# An antibody Fv against a SUI1 domain-containing protein

An arginine stood out from a loop near the N-terminus of the target, a SUI1 domain-containing protein from unclassified Elusimicrobiota. The rest of the site took in neighboring loops and two helices. All structures and changes in binding described here came from computation, and none was measured.

Target sequence: MVDTKDPDGGTHGTPRQPQPVRLAFQRGARGSGVTRLEGLVMHPTHKDLMLGKLKKQLGCGGALKNGTFEFQGDHRDKLGQIMHADGYRVKRIGG

Starting Fv: VH: EVQLVESGGGLVQPGGSLRLSCAASGYTYTFLPMHWVRQAPGKGLEWVGYNIEGLGVTNYNEKFKGRFTISSDKSKNTAYLQMNSLRAEDTAVYYCSRELGMYGLEYWGQGTLVTVSS VL: DIQMTQSPSSLSASVGDRVTITCRASQAIGNYLAWYQQKPGKAPKLLIYSASSLETGVPSRFSGSGSGTDFTLTISSLQPEDFATYYCQEYEGLPYTFGQGTKVEIK

In silico complex, binder last:
Amino acid sequence: MVDTKDPDGGTHGTPRQPQPVRLAFQRGARGSGVTRLEGLVMHPTHKDLMLGKLKKQLGCGGALKNGTFEFQGDHRDKLGQIMHADGYRVKRIGG
Amino acid sequence: EVQLVESGGGLVQPGGSLRLSCAASGYTYTFLPMHWVRQAPGKGLEWVGYNIEGLGVTNYNEKFKGRFTISSDKSKNTAYLQMNSLRAEDTAVYYCSRELGMYGLEYWGQGTLVTVSS
Amino acid sequence: DIQMTQSPSSLSASVGDRVTITCRASQAIGNYLAWYQQKPGKAPKLLIYSASSLETGVPSRFSGSGSGTDFTLTISSLQPEDFATYYCQEYEGLPYTFGQGTKVEIK
């Protein structure tokens, strides 16, 4: 079957996201760490709403910094599952 | 393949109600909005509102708030527009449309015609 | 609410002409602007997003420019299939608003 559209570009039931969202754990000072979700292509207003929802689902603090989500603690597994279930390609980076 | 199919339009008397459906196939609703847009005969496009199912958020053009209700049923992959207290001015083709990020309204259904006439 | 004003309301042009449609926002909207084409009896079709980015599958004769409040859609060489009504739309903030449309007729 010939497909004239990129299957990863959101035209086949997935969000339009040219590159995978990037999921990383960044170790912080004093033994703490944050999970970062980087590169999501989404309207800033919707990112604000999504931040609120994800903080509740993960049971943690979080913030948006320059379009990147940060969540306190290591939530890579669950956040990866949430993003995959919503049709996003996810690439783990770093550690 | 993403497809959007509106249904539920028809002829209704002023003061009546209709529920429009937007059946989607090829994806699951969640963190991206499904919009409703209408177009009166011979007129331009008018944004009605959207629902973001995964965030539990619905936003309306204030012109319609109180008479129109936007909702969704994830299990049926379907969005709804409940229209109450219809007026002649609500006569229009109603479209559902899918936003896939910051790319504007990328997918559109074919529309369903609502005619409000005595 | 943001008002989107298109001009002209209609125009006629010959095949091969360069056509320019403008859209002005009542306040700054950055680059959160889209252009749509609508042919009679059909749903709108996205042409341009983010003010200047060409949607996949749209012919390269279409281009968009501008930021802030003043935006332009250009058709570099009008074709017979470009007979349509064109709408700009802002999506910077709620409610989302469309321009009133520009009808392009081919002579």

Residues are numbered sequentially along each chain, without an antibody numbering scheme. Binder residues are marked VH or VL, and unmarked residues belong to the target. Each round made two swaps in the reference, the best design up to that point.

At the start, VH Glu106 and VL Glu55 formed salt bridges with the loop arginine, Arg16. VH Tyr50 hydrogen-bonded to His46, and VH Thr30 to Asp86. VH Phe31 lay against Met50, Ile82 and Asp86.

## The Val41 to His46 stretch

The modeled complex suggested that VH G54I with VH G101P, the swaps of round 1, loosened binding greatly. The glycines had only grazed the target, VH Gly54 at Lys53 and VH Gly101 at Val41. The variant could not be placed reliably, so its contacts were unknown. Glycine allows backbone angles that isoleucine and proline resist, and either loop may have needed that freedom.

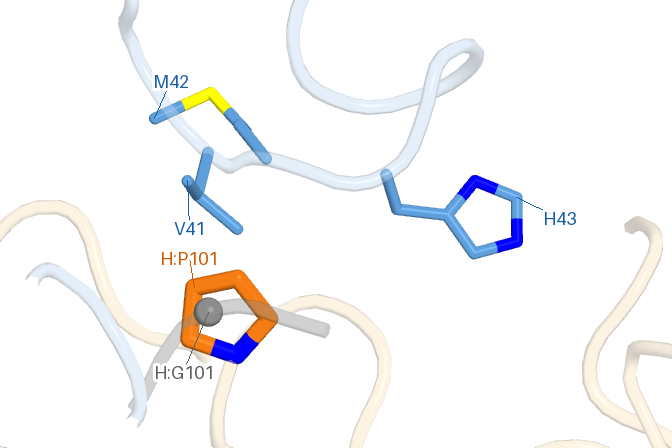
VH G101P beside Val41, Met42 and His43, with the old side chain in gray, the new one in orange and target residues in blue. Dashes in these pictures mark polar contacts in a single prediction; only those that persist from model to model count as bonds in the text.

For round 2, VH L32Y with VH Y50V, the predicted binding outlook was strongly negative. VH Leu32 had rested on Pro15 and Met42, and VH Tyr50 had hydrogen-bonded to His46. Again no trustworthy pose emerged. Valine could not supply that bond, and a tyrosine at VH 32 may have been too bulky.

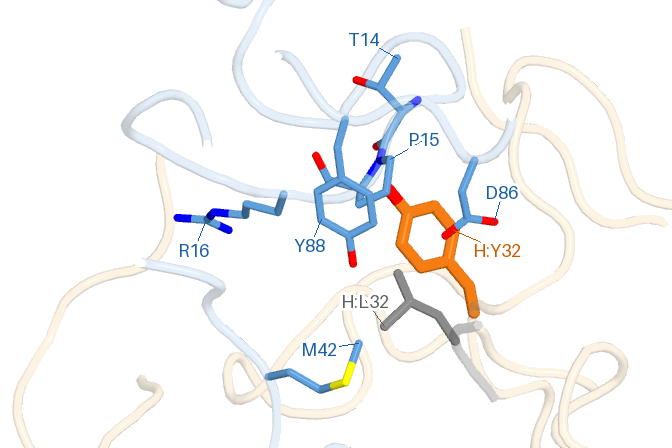
VH L32Y laid onto the earlier design's pose, with Pro15, Met42 and Tyr88 among the surrounding residues.

In round 3, VH L32Q with VH M102E was predicted to be favorable for binding. In place of the leucine's nonpolar contacts, VH Gln32 hydrogen-bonded to Tyr88 and the Val41 backbone. VH Met102 had lain against Met42 and His43, whereas the glutamate lay against Met42 and Pro44. VH Glu106 also settled against Arg16. An amide satisfying nearby polar groups was a plausible source of the gain, though neither swap was tested alone. This design became the reference.

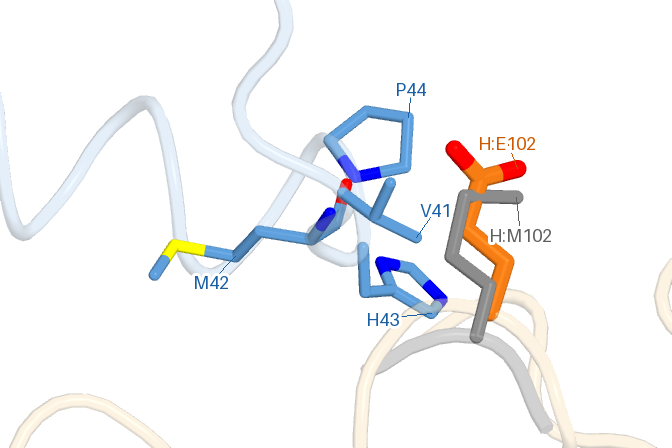
VH M102E next to Val41, Met42, His43 and Pro44.

## The helices around His46 and Asp86

According to the model, VH T30V with VL Y91F in round 4 weakened binding sharply. VH Thr30 had hydrogen-bonded to Asp86 through both side chain and backbone, while the similarly sized valine merely leaned on it. VL Phe91 kept the tyrosine's backbone bond to His43. The pose shifted, moving VH Tyr103 from Arg16 and Val41 to His43 and taking VL Tyr32 off His43. Each swap removed a hydroxyl, but the threonine's seemed the likelier loss because it had bonded directly to the target.

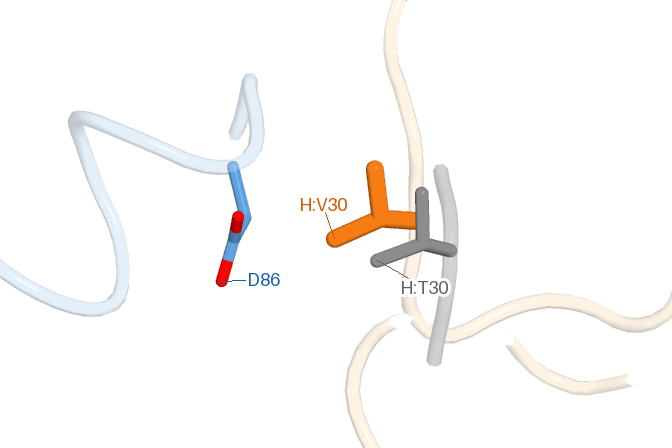
VH T30V beside Asp86.

Round 5 paired VH G54T with VH L55T, and its computed outlook was very poor. VH Leu55 had spanned Leu49, Met50 and Lys53, but the shorter threonine no longer reached Leu49. VH Thr54 brushed Asp86 where the glycine had brushed Lys53, and VH Tyr103 lost Val41. This largely nonpolar helix face probably suited leucine better, although losing the glycine may also have mattered.

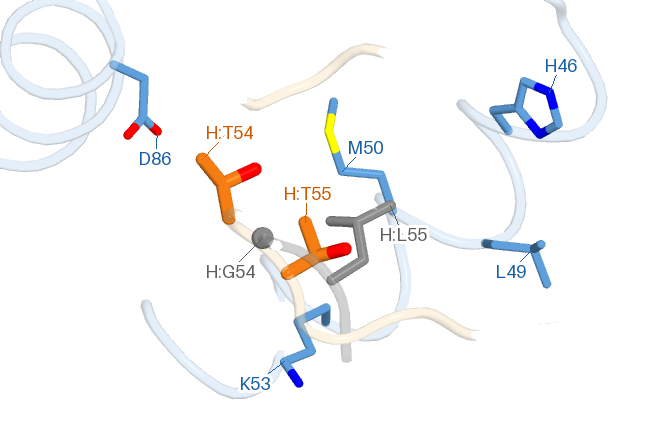
VH L55T and VH G54T near His46, Leu49, Met50, Lys53 and Asp86.

VH E99Q with VL E92K, in round 6, was modeled as favorable for binding. VH Glu99 had hydrogen-bonded to His46, whereas the glutamine only skimmed His43 and His46. VL 92 made glancing contact with His43 and Thr45 both before and after. The pair made the Fv more positive, but the contacts did not explain the gain. Both swaps joined the reference.

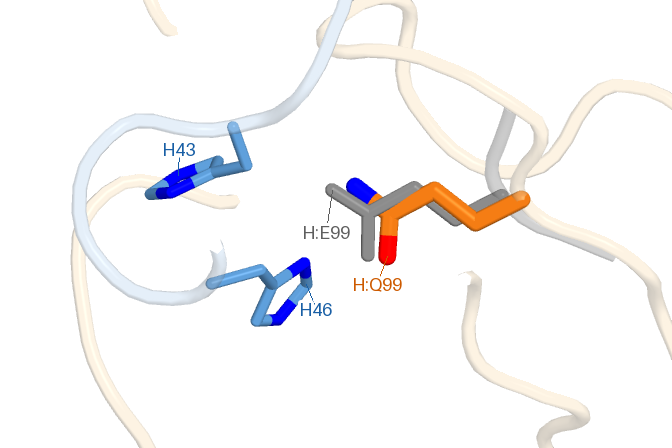
VH E99Q near His43 and His46.

## The Arg16 loop

The round 7 model suggested that VH G54I with VL E55K loosened binding considerably. VH Ile54 gained a backbone hydrogen bond to Lys53, which the glycine had hardly touched. VL Lys55, however, gave up the glutamate's salt bridge to Arg16 and found no stable partner. Packing also disappeared between VH Glu106 and Arg16, VH Tyr103 and Val41, and VH Tyr29 and Tyr88. Reversing a charge beside the arginine was a likely cause, though the isoleucine had also featured in the loss of round 1.

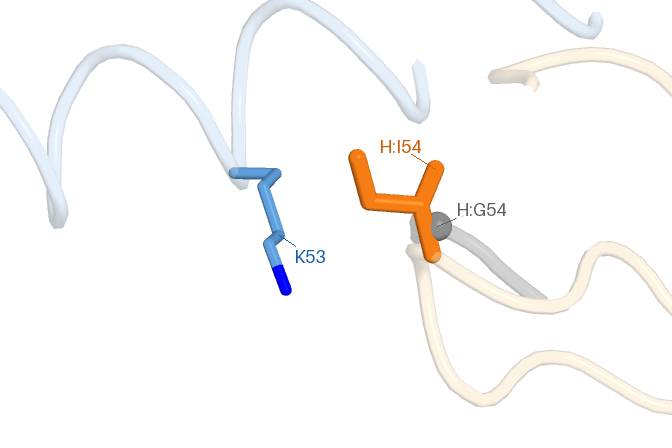
VH G54I beside Lys53.

With VH Y103K and VH E106D in round 8, the predicted outlook was heavily negative. VH Tyr103 had covered Arg16 and Val41, and VH Glu106 had packed and paired with Arg16. Neither replacement held a lasting contact. The Fv shifted, so that VH Thr30 left Asp86 and bonded to Arg16, with VH Thr28 alongside. Lysine may have been repelled by the arginine, and aspartate, one carbon shorter than glutamate, may have lacked the reach.

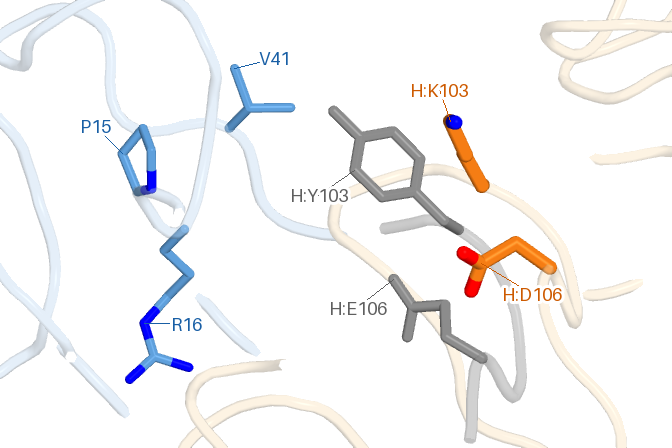
VH Y103K and VH E106D near Pro15, Arg16 and Val41.

In round 9, VH G54P with VH Y107R was computed to be unfavorable for binding. VH Pro54 grazed Lys53 as the glycine had. VH Tyr107 had been at the fringe of Arg16, and its replacement brought a like charge close to that residue. Repulsion was a reasonable explanation, with a stiffer CDR-H2 as another.

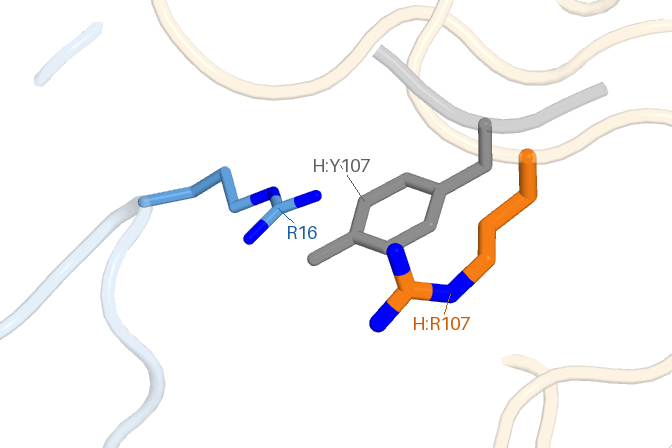
VH Y107R beside Arg16.

The modeled complex indicated that VH Q32I with VH E106Y, in round 10, weakened binding. VH Gln32 had bonded to Val41 and Tyr88 and packed against Met42, while isoleucine kept only a faint contact with Tyr88. VH Tyr106 scarcely met Arg16 and could not replace the salt bridge. VH Tyr50 also lost its packing on His46. Both positions seemed to need their specific polar groups.

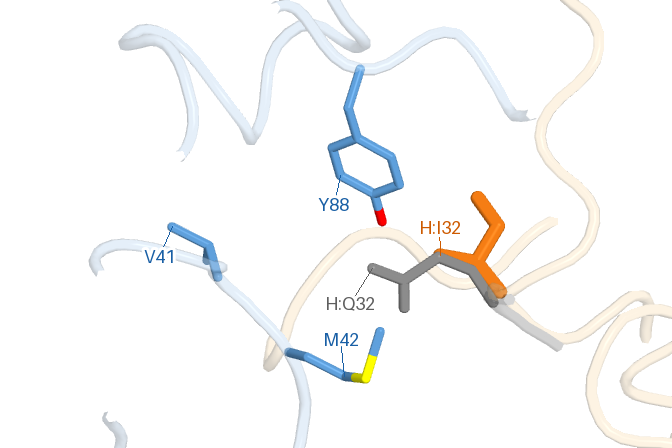
VH Q32I with Val41, Met42 and Tyr88.

## Packing around Tyr88, His46 and Arg16

Round 11 combined VH Y29M with VH L100W, and the expected outlook was strongly negative. VH Tyr29 had lain across Gln17, Gly87 and Tyr88, but methionine only brushed Asp86. VH Trp100 extended the leucine's contact with Arg16 to Thr14 and Pro15, and VH Phe31 picked up Tyr88. Meanwhile, VH Thr30 and VH Phe31 lost their backbone bonds to Asp86, and VH Tyr103 lost Val41. The added packing apparently did not make up for an unsettled CDR-H1.

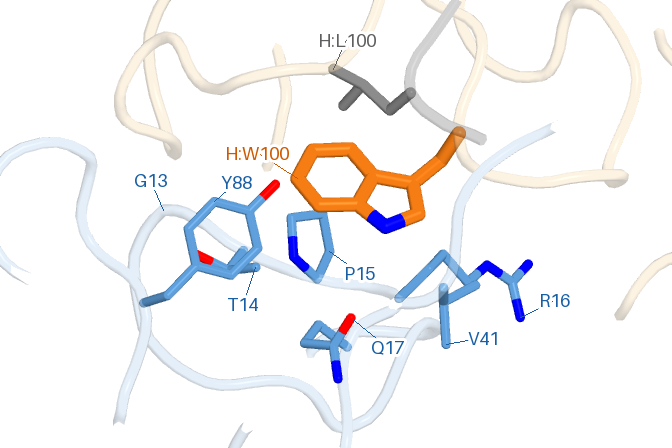
VH L100W among residues including Thr14, Pro15, Arg16 and Val41.

VH I52F with VL Y96F, in round 12, was predicted to be highly unfavorable for binding. VH Phe52 sat on His46 just as the isoleucine had, and VL Phe96 lost the tyrosine's light contact with His43 and His46. Farther away, VH Thr30 no longer bonded to Asp86 and VH Tyr29 left Tyr88. The local changes hardly accounted for so large a loss, though the bigger ring at VH 52 may have displaced CDR-H1.

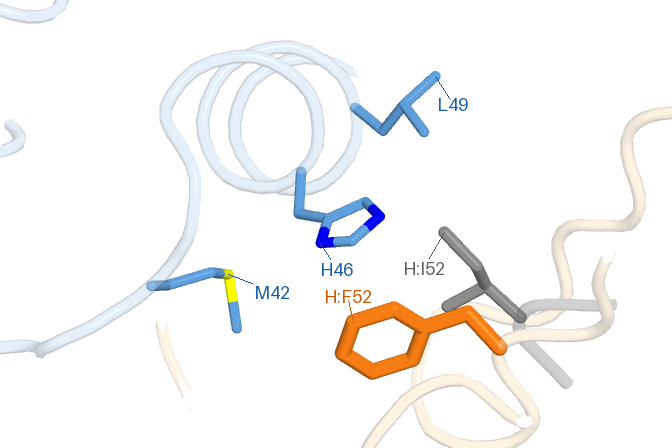
VH I52F with Met42, His46 and Leu49.

Modeling of round 13 suggested that VH Y50M with VH Y103W loosened binding. VH Tyr50 had both bonded to and packed against His46, whereas methionine made no consistent contact. VH Trp103 preserved the tyrosine's packing on Arg16 and Val41. That pointed toward VH 50, where valine had also been part of a losing pair, but did not prove the tryptophan harmless.

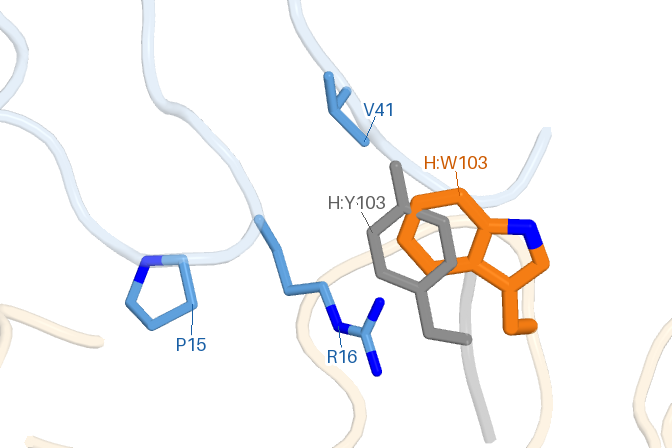
VH Y103W with Pro15, Arg16 and Val41.

For VH L100E with VH E102G in round 14, the computed binding outlook was positive. VH Glu100 packed against Arg16 as the leucine had, without forming a salt bridge. VH Glu102 by then only skimmed Val41, Met42 and His43, and glycine stayed lightly in touch with Met42 and His43. In effect, an acid moved from a marginal position to the arginine's side, where its charge may have helped. Both swaps were carried into the reference.

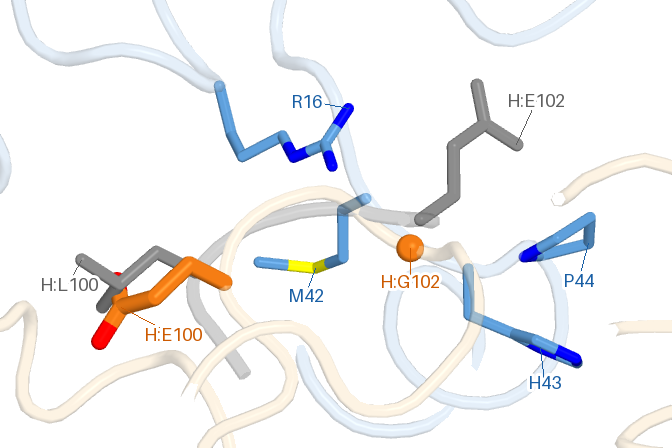
VH L100E and VH E102G with Arg16, Met42, His43 and Pro44.

In round 15, VH Y29F with VH E100V was predicted to be very unfavorable for binding. VH Tyr29 had reached Thr14, Gln17, Gly87 and Tyr88, while phenylalanine kept only Thr14 and Tyr88. VH Val100 still lay against Arg16 but carried no charge, and VH Tyr50 lost its packing on His46. Either the tyrosine's hydroxyl or the nearby acid could have been the important loss.

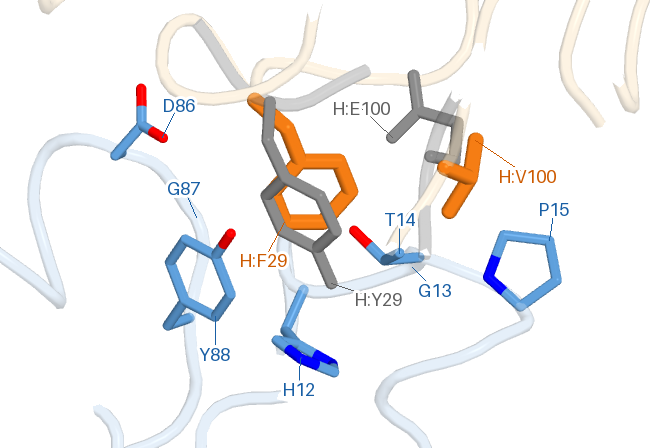
VH Y29F among residues including Thr14, Gly87 and Tyr88.

## The whole interface

The round 14 design was the best overall, with a confidently modeled interface and far better predicted binding than the start. It carried VH L32Q, E99Q, L100E and M102G (by way of glutamate), together with VL E92K.

Best design: VH: EVQLVESGGGLVQPGGSLRLSCAASGYTYTFQPMHWVRQAPGKGLEWVGYNIEGLGVTNYNEKFKGRFTISSDKSKNTAYLQMNSLRAEDTAVYYCSRQEGGYGLEYWGQGTLVTVSS VL: DIQMTQSPSSLSASVGDRVTITCRASQAIGNYLAWYQQKPGKAPKLLIYSASSLETGVPSRFSGSGSGTDFTLTISSLQPEDFATYYCQEYKGLPYTFGQGTKVEIK

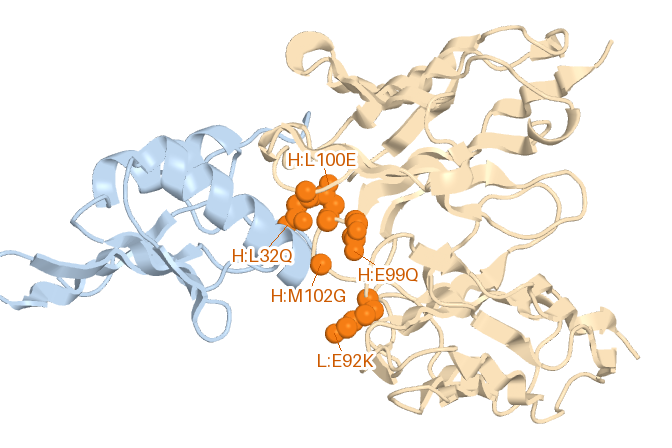
The whole complex, with the target in pale blue, the binder in pale orange and side chains that differ from the start as orange spheres.

Because swaps came in pairs, the preferences at single positions remained inferences. Around Arg16, the predictions favored glutamates at VH 100, VH 106 and VL 55, with tyrosine at VH 103 covering the arginine and Val41. In CDR-H1, they favored tyrosine at VH 29 against Gly87 and Tyr88, a threonine hydroxyl at VH 30 for Asp86, and glutamine at VH 32 bonding to Tyr88 and the Val41 backbone. VH Phe31, never varied, supplied a ring against Met50, Ile82 and Met83.

At His46 and along its helix, the models preferred a hydrogen-bonding tyrosine at VH 50, isoleucine at VH 52 and leucine at VH 55. They disfavored positive charges near Arg16, a shorter acid at VH 106, removal of the hydroxyls at VH 29, 30 and 50, and every tested replacement of VH Gly54.